# A nanobody against a Pedobacter antarcticus response regulatory domain-containing protein

Target sequence: MKSTTTLNIVIVDDNLIYQRIISYSLKQNSYNILFQAENGQDCLDQLRQSVVLPHLIILDLDMPVMNGYDTAIHLKASWPAIKIIAYSSTEDPKAFQKIMANGADHFVSKGNDIQELIRKIAQLIIPEVNENIQNGWRKV

Starting nanobody, numbered sequentially along the chain: EVKLVESGGGLVQPGGSLRLSCAASGSVSSYMFTGWYRQTPGKQRDLVADIQGDGTLYYGDSVKGRFTISRDNTKNTVYLQMNSLKPEDTAVYYCYGLGFSLKEYWGQGTQVTVSS

The predicted pose of the binder on its target:
Amino acid sequence: MKSTTTLNIVIVDDNLIYQRIISYSLKQNSYNILFQAENGQDCLDQLRQSVVLPHLIILDLDMPVMNGYDTAIHLKASWPAIKIIAYSSTEDPKAFQKIMANGADHFVSKGNDIQELIRKIAQLIIPEVNENIQNGWRKV
Amino acid sequence: EVKLVESGGGLVQPGGSLRLSCAASGSVSSYMFTGWYRQTPGKQRDLVADIQGDGTLYYGDSVKGRFTISRDNTKNTVYLQMNSLKPEDTAVYYCYGLGFSLKEYWGQGTQVTVSS
Repeated sequence: MKSTTTLNIVIVDDNLIYQRIISYSLKQNSYNILFQAENGQDCLDQLRQSVVLPHLIILDLDMPVMNGYDTAIHLKASWPAIKIIAYSSTEDPKAFQKIMANGADHFVSKGNDIQELIRKIAQLIIPEVNENIQNGWRKV
Repeated sequence: EVKLVESGGGLVQPGGSLRLSCAASGSVSSYMFTGWYRQTPGKQRDLVADIQGDGTLYYGDSVKGRFTISRDNTKNTVYLQMNSLKPEDTAVYYCYGLGFSLKEYWGQGTQVTVSS
């Protein structure tokens, strides 16, 4: 895709090291970081003040003040078009089922290569390129 | 095995300078972050400065303007030039690297003591 459209992403994580990891990786892939939040309540407060809405929120689950599970419920109630990737260090399968039921679009573990997160973002935002290749309309 | 080896620590008077070196066994440009943490007795490790893989520099507020981080990719070495040293800079300084697999690498530490 040649589009110069800036894809706006929000990072919600109470761990400042992970905020830097995610921020660096998004910038290297030409994504725009609309803002960063340290918990779910901070995220909701900033969204209510924002003139531009994100396409995607990268959402940690274990956070003080408002955790990611409750945050996802509020996001889907107030901004249902925003995509959500849960990004968590938990291995509890109940966590996966709960956050997906609360409206997350994907779940990515923090224990893996950061490129797994980057691939999931691309899968959510740019599916049309793959369809054109598979349909073979560029046949020579 | 990835190894990070620090050198250049020592005793220096307030207002003095030291240069720390960190030799890495792999290419330093292949790390997401490479740099320095420090730890004073009874406290957690604090980020001093690092270099991101694209060359972007970061400094902690307490050292900004006094410390300079740099790297030599041909020697796989990261340097920390520490000027205008204060007693509060007394700490063990650890070389630190973070790979793209999010694996953390730490050196053994080098002591810096700023005292009259």

Nothing here is measured: the structures and the effects of mutations are all predictions.

## The CDR2 face and neighbouring loops

Trial 1 changes the nanobody's aspartate 54 to asparagine and leucine 102 to glutamate. Predicted affinity drops sharply. Asp54 in CDR2 lies against target Tyr24, and Leu102 in CDR3 against target Tyr18 and Ile21, but the variant has no reliable binding mode. Putting a charge on that hydrophobic patch is the likelier problem. The starting sequence remains the working design.

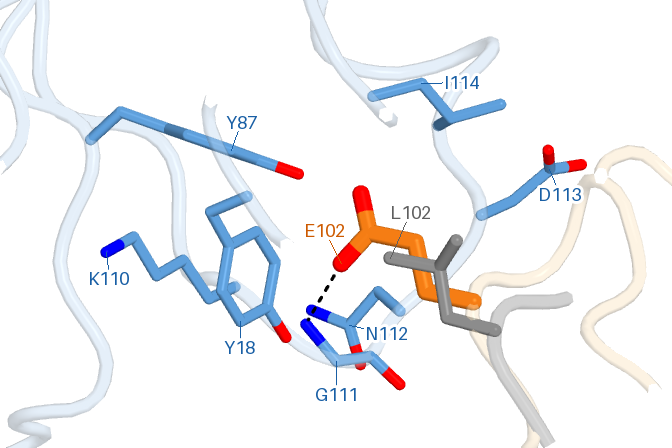
Leucine 102 to glutamate near target Tyr18 and Ile114, with the old side chain gray, the new one orange and target residues blue. The close-ups each come from a single predicted structure, whose polar contacts are dashed; the description keeps to bonds found in a majority of the models.

Trial 2, tyrosine 31 to phenylalanine with glutamine 52 to glutamate, is expected to strengthen the complex. Position 31 in CDR1 makes no lasting contact either way. Glu52 keeps the glutamine's packing against target Tyr24 and adds a salt bridge to target Arg20, which plausibly explains the gain. Both mutations enter the working design.

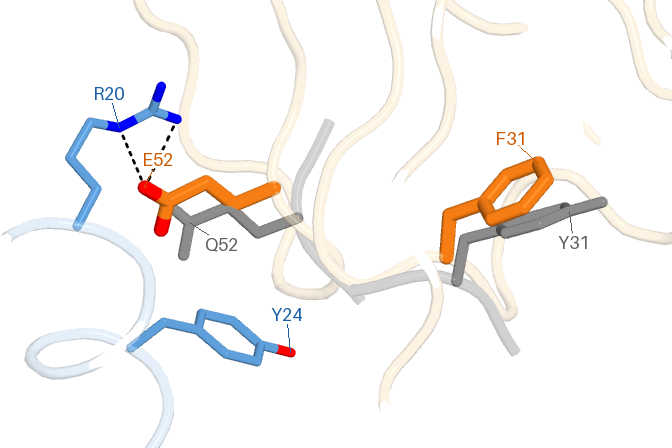
Glutamine 52 to glutamate and tyrosine 31 to phenylalanine, with target Arg20 and Tyr24.

Trial 3 takes aspartate 50 to tyrosine and phenylalanine 100 to valine. The variant is predicted to associate far less readily than the working design. Asp50's salt bridge to target Arg20 and Phe100's ring against target Tyr24 are removed together, and no convincing complex emerges. Either loss could matter, and neither mutation is kept.

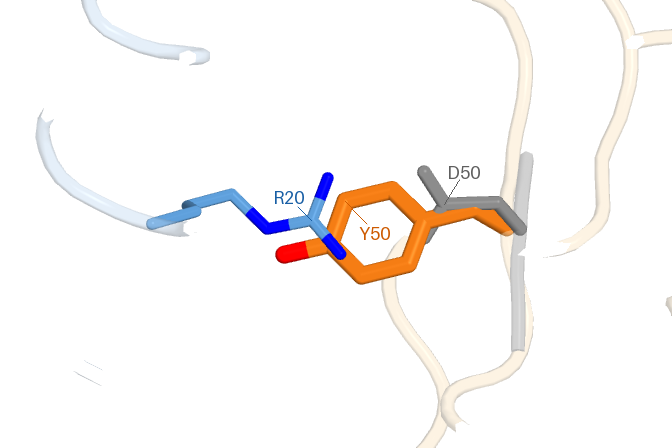
Aspartate 50 to tyrosine beside target Arg20, with the variant laid onto the earlier design's pose.

Trial 4, glycine 53 to alanine with leucine 57 to proline, is a probable wash. Alanine only grazes target Tyr24, as glycine does, and position 57 stays off the target. The working design stands.

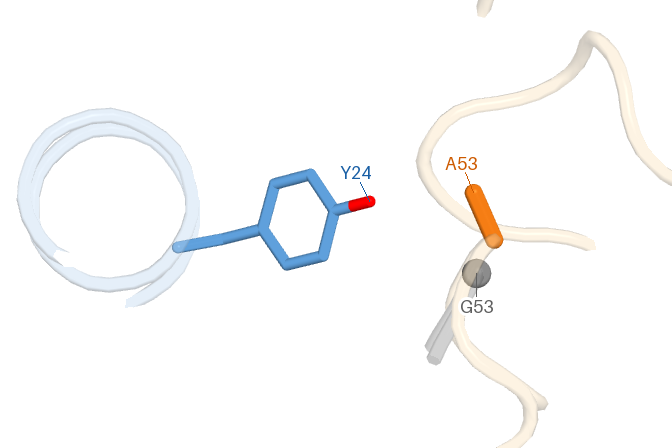
Glycine 53 to alanine near target Tyr24.

Trial 5, aspartate 50 to tryptophan, gives a far worse predicted binder. The model can no longer place the nanobody with confidence. Tryptophan cannot form a salt bridge with target Arg20 and needs much more room, so this position appears to favor a small acid. Asp50 stays.

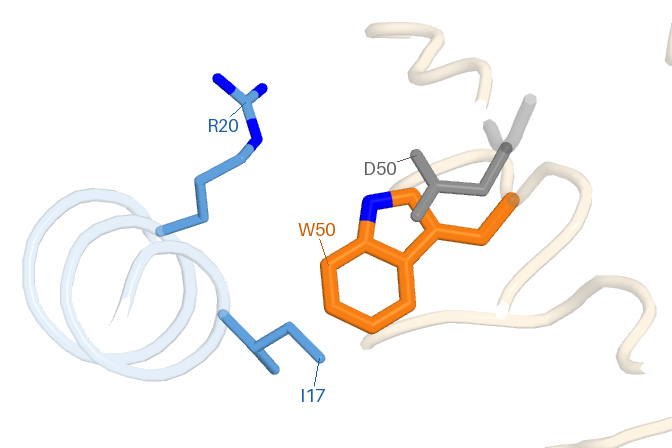
Aspartate 50 to tryptophan near target Ile17 and Arg20.

## Against the target's Arg20 and Ile21

In trial 6, phenylalanine 33 to leucine, modelled binding falls far short of the working design. The CDR1 ring rests on target Arg20, Ile21 and Tyr24, whereas the leucine variant finds no dependable orientation. With these particular neighbours, the smaller side chain may leave the site underfilled. The mutation is set aside.

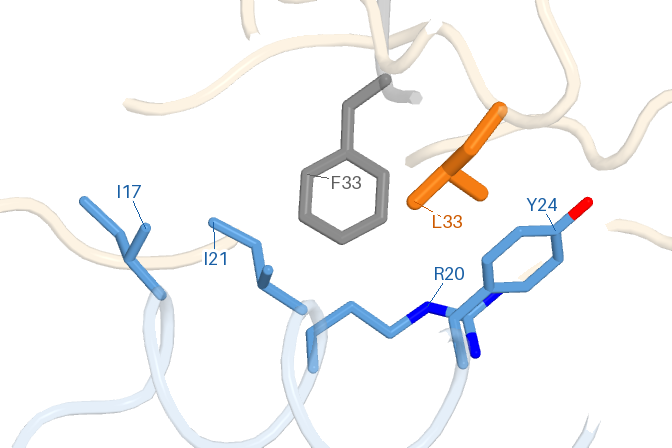
Phenylalanine 33 to leucine beside target Arg20, Ile21 and Tyr24.

Trial 7 changes phenylalanine 33 to isoleucine and glycine 53 to tryptophan, and predicted affinity goes down steeply. No trustworthy complex remains. Isoleucine may fit the ring's site poorly, or tryptophan may crowd target Tyr24, which glycine only brushes. Neither is carried forward.

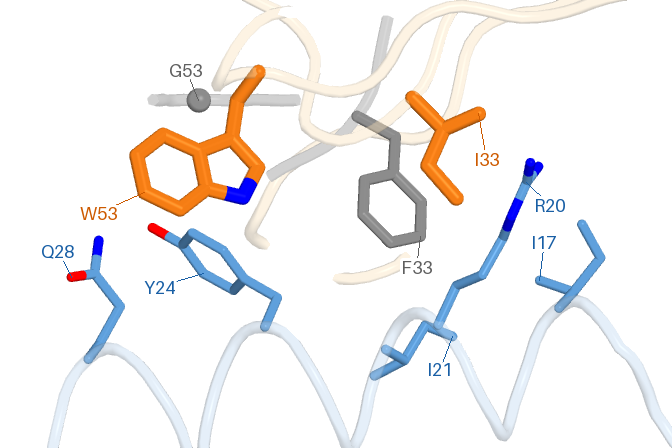
Phenylalanine 33 to isoleucine and glycine 53 to tryptophan, with target Arg20, Ile21, Tyr24 and Gln28.

Trial 8, tyrosine 58 to lysine with leucine 102 to glutamine, is expected to weaken the complex greatly. Tyr58 in CDR2 leans on target Arg20, which a lysine could repel, while glutamine brings a polar group to target Tyr18 and Ile21. The binding mode becomes uncertain, so the two effects cannot be separated. Both mutations are dropped.

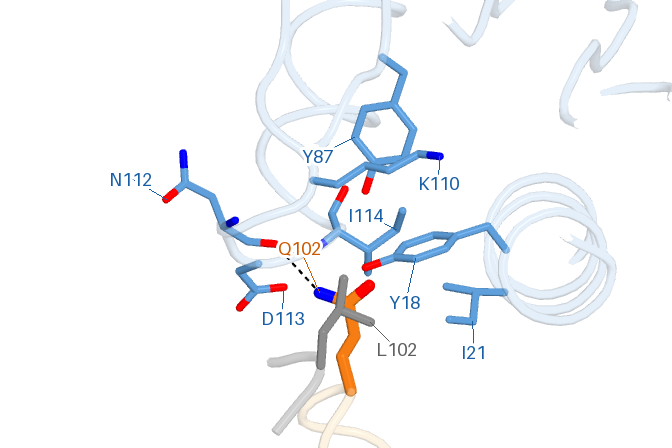
Leucine 102 to glutamine near target Tyr18, Ile21 and Ile114.

## Where CDR3 and CDR1 meet the helix

With trial 9, leucine 98 to valine, the nanobody is predicted to associate more readily. Valine in CDR3 still contacts target Ile21, but the surroundings shift. Framework Leu47 now reaches target Arg20, Tyr96 and Glu104 reach target Ile17, and Asp54 leaves target Tyr24. The shorter side chain seems to let the nanobody settle differently against the helix. Val98 joins the working design.

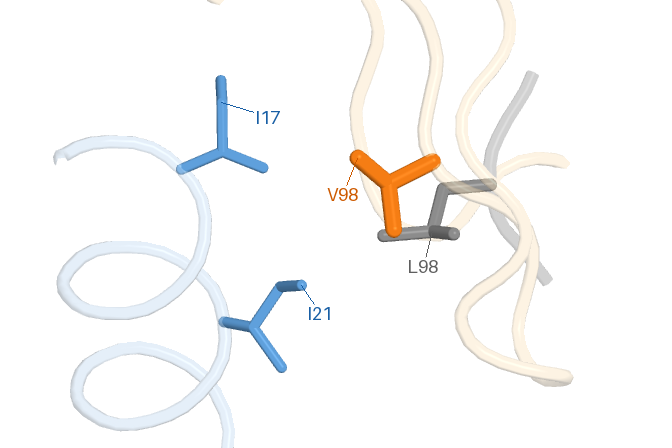
Leucine 98 to valine beside target Ile17 and Ile21.

Trial 10, threonine 34 to isoleucine, probably makes little difference to binding. Neither side chain engages the target steadily, and the working design keeps threonine.

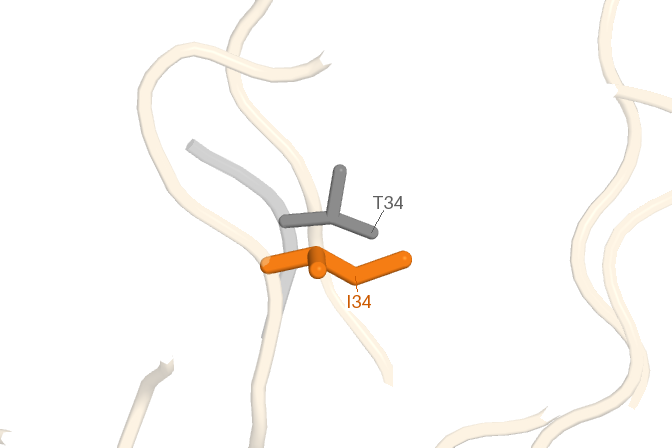
Threonine 34 to isoleucine, with no target residue close enough to draw.

Trial 11 pairs phenylalanine 33 to serine with leucine 102 to aspartate, giving a much poorer predicted binder. Phe33 covers target Arg20 and Ile21, and Leu102 now sits against target Ile114. Making both small and polar presumably strips away too much hydrophobic contact, and the model finds no firm arrangement. Both are discarded.

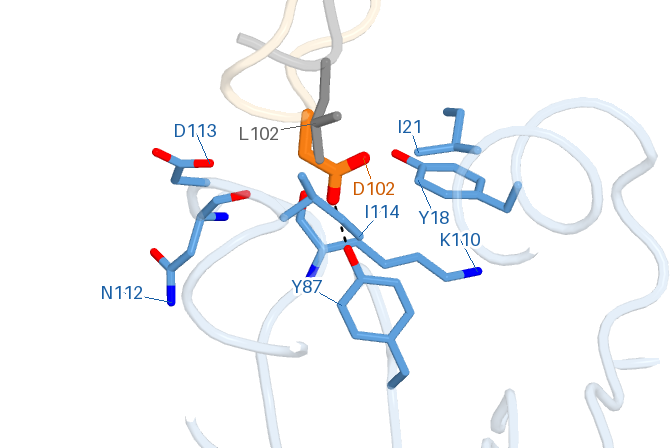
Leucine 102 to aspartate near target Tyr18, Ile21 and Ile114.

Trial 12 combines phenylalanine 33 to leucine, glycine 53 to alanine and glycine 99 to aspartate. In predicted binding, it outperforms the working design. Leu33 keeps the contacts with target Arg20 and Ile21, Ala53 just reaches target Tyr24, Asp99 has no steady partner, and Glu104 loosens from target Ile17. These contacts do not explain the gain. The leucine that fares badly in trial 6 is accommodated here, perhaps because of Val98 or the accompanying mutations. All three are carried forward.

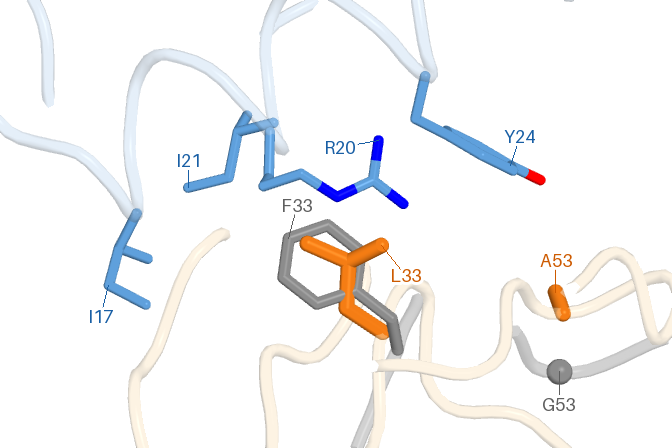
Phenylalanine 33 to leucine and glycine 53 to alanine, with target Arg20, Ile21 and Tyr24.

## The centre and rim of the contact surface

Trial 13 changes methionine 32 to valine and serine 101 to glutamine, and predicted affinity falls a long way. Met32 spans target Ile21 and Tyr24, but valine reaches only Tyr24. Gln101 loses serine's faint contact with target Gly111 and Asn112. Phe100 also comes off target Tyr24, and Leu47 off target Ile17. The packing appears to loosen broadly, and neither mutation is kept.

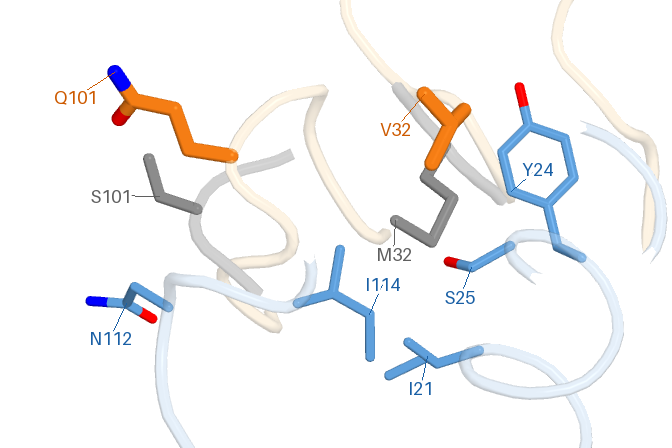
Methionine 32 to valine and serine 101 to glutamine, with target Ile21, Tyr24 and Asn112.

Trial 14, valine 28 to isoleucine with threonine 34 to isoleucine, is expected to weaken the complex severely. Neither CDR1 position holds the target before or after, yet the nanobody's Tyr37 gains target Leu16 and its Leu47 loses target Ile17. An indirect effect on loop shape is possible, though the contacts leave so large a loss unexplained. The working design is unchanged.

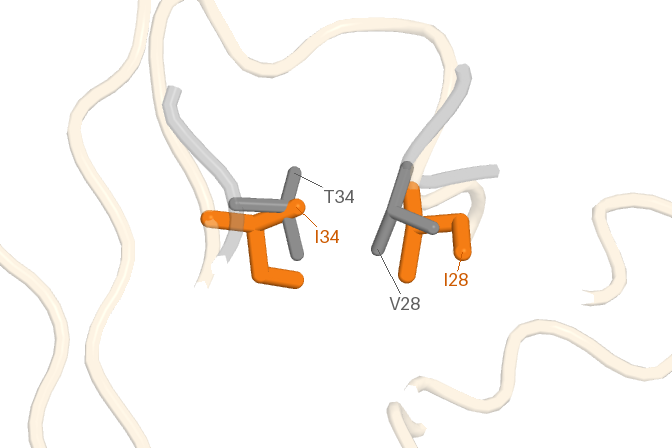
Valine 28 to isoleucine and threonine 34 to isoleucine, with no target residue close enough to draw.

In trial 15, leucine 57 to lysine with glutamate 104 to glutamine, the variant is predicted to associate about as readily as the working design. Position 57 stays clear of the target. Gln104 lies more fully against target Ile17 than glutamate does, without evident benefit. Neither is adopted.

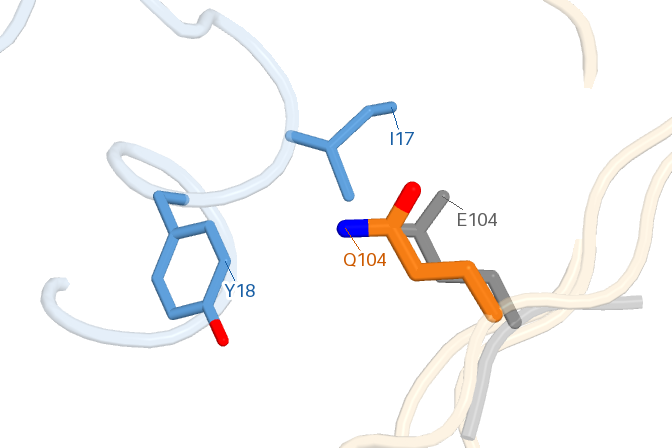
Glutamate 104 to glutamine near target Ile17 and Tyr18.

Trial 16, lysine 103 to asparagine, is a probable wash. This CDR3 position has no persistent target contact with either side chain, and lysine stays.

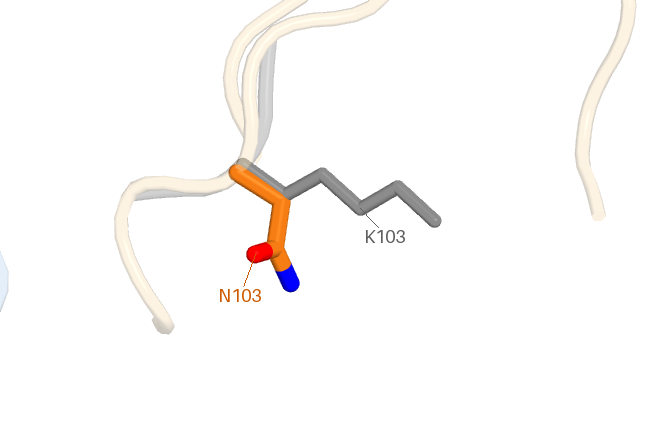
Lysine 103 to asparagine, with no target residue close enough to draw.

Trial 17 reverts leucine 33 to phenylalanine, glutamate 52 to glutamine and alanine 53 to glycine. The result is a far worse predicted binder. Phe33 touches the same target residues as leucine, and Gly53 gives up only a glancing contact with target Tyr24. Gln52 keeps Tyr24 but forfeits salt bridges to target Arg20 and Lys27. That is the likeliest cause, consistent with trial 2, although position 52 is never changed alone. The reversions are not kept.

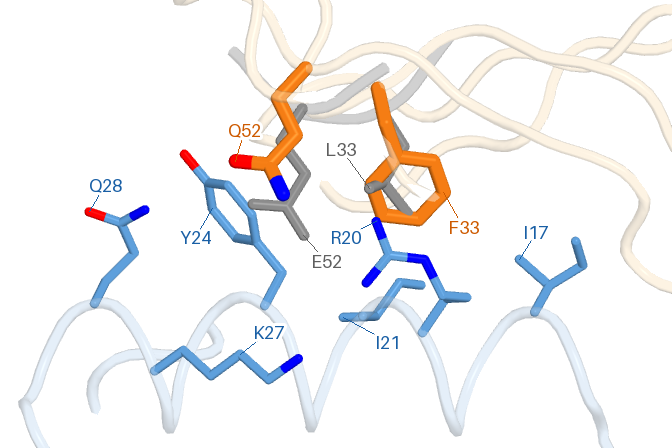
Glutamate 52 to glutamine and leucine 33 to phenylalanine, with target Arg20, Ile21, Tyr24 and Lys27.

## The interface as a whole

The best design comes from trial 12 and carries Phe31, Leu33, Glu52, Ala53, Val98 and Asp99. Its interface is modelled with confidence, and it is predicted to bind far better than the starting nanobody.

Final sequence: EVKLVESGGGLVQPGGSLRLSCAASGSVSSFMLTGWYRQTPGKQRDLVADIEADGTLYYGDSVKGRFTISRDNTKNTVYLQMNSLKPEDTAVYYCYGVDFSLKEYWGQGTQVTVSS

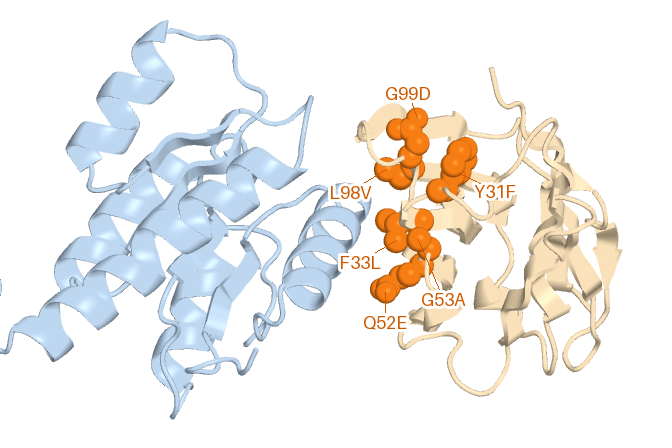
The final complex, with the target pale blue, the nanobody pale orange and side chains that differ from the start as orange spheres.

The predictions favor acids facing the basic residues of the target helix: Asp50 against Arg20, and Glu52 against Arg20 and Lys27. The nanobody's Tyr58 also lies along that arginine.

Beside these charges, they favor well-fitted hydrophobic side chains. Met32, Leu33, Val98 and Leu102 gather around target Ile21, with Leu102 extending to target Ile114, while Met32 and Phe100 cover target Tyr24. Leu47, Tyr96 and Trp106 meet target Ile17. Bigger is not always better: valine beats leucine at 98, and leucine at 33 depends on the surrounding sequence.

On the nanobody, avoid a bulky aromatic at 50. Polar residues at 33 or 102, valine at 32 or 100, tryptophan at 53, lysine at 58 and isoleucine at 28 also look risky, though each is seen only alongside another mutation. Positions 57, 103 and 104 appear tolerant, with little predicted gain from the substitutions tried.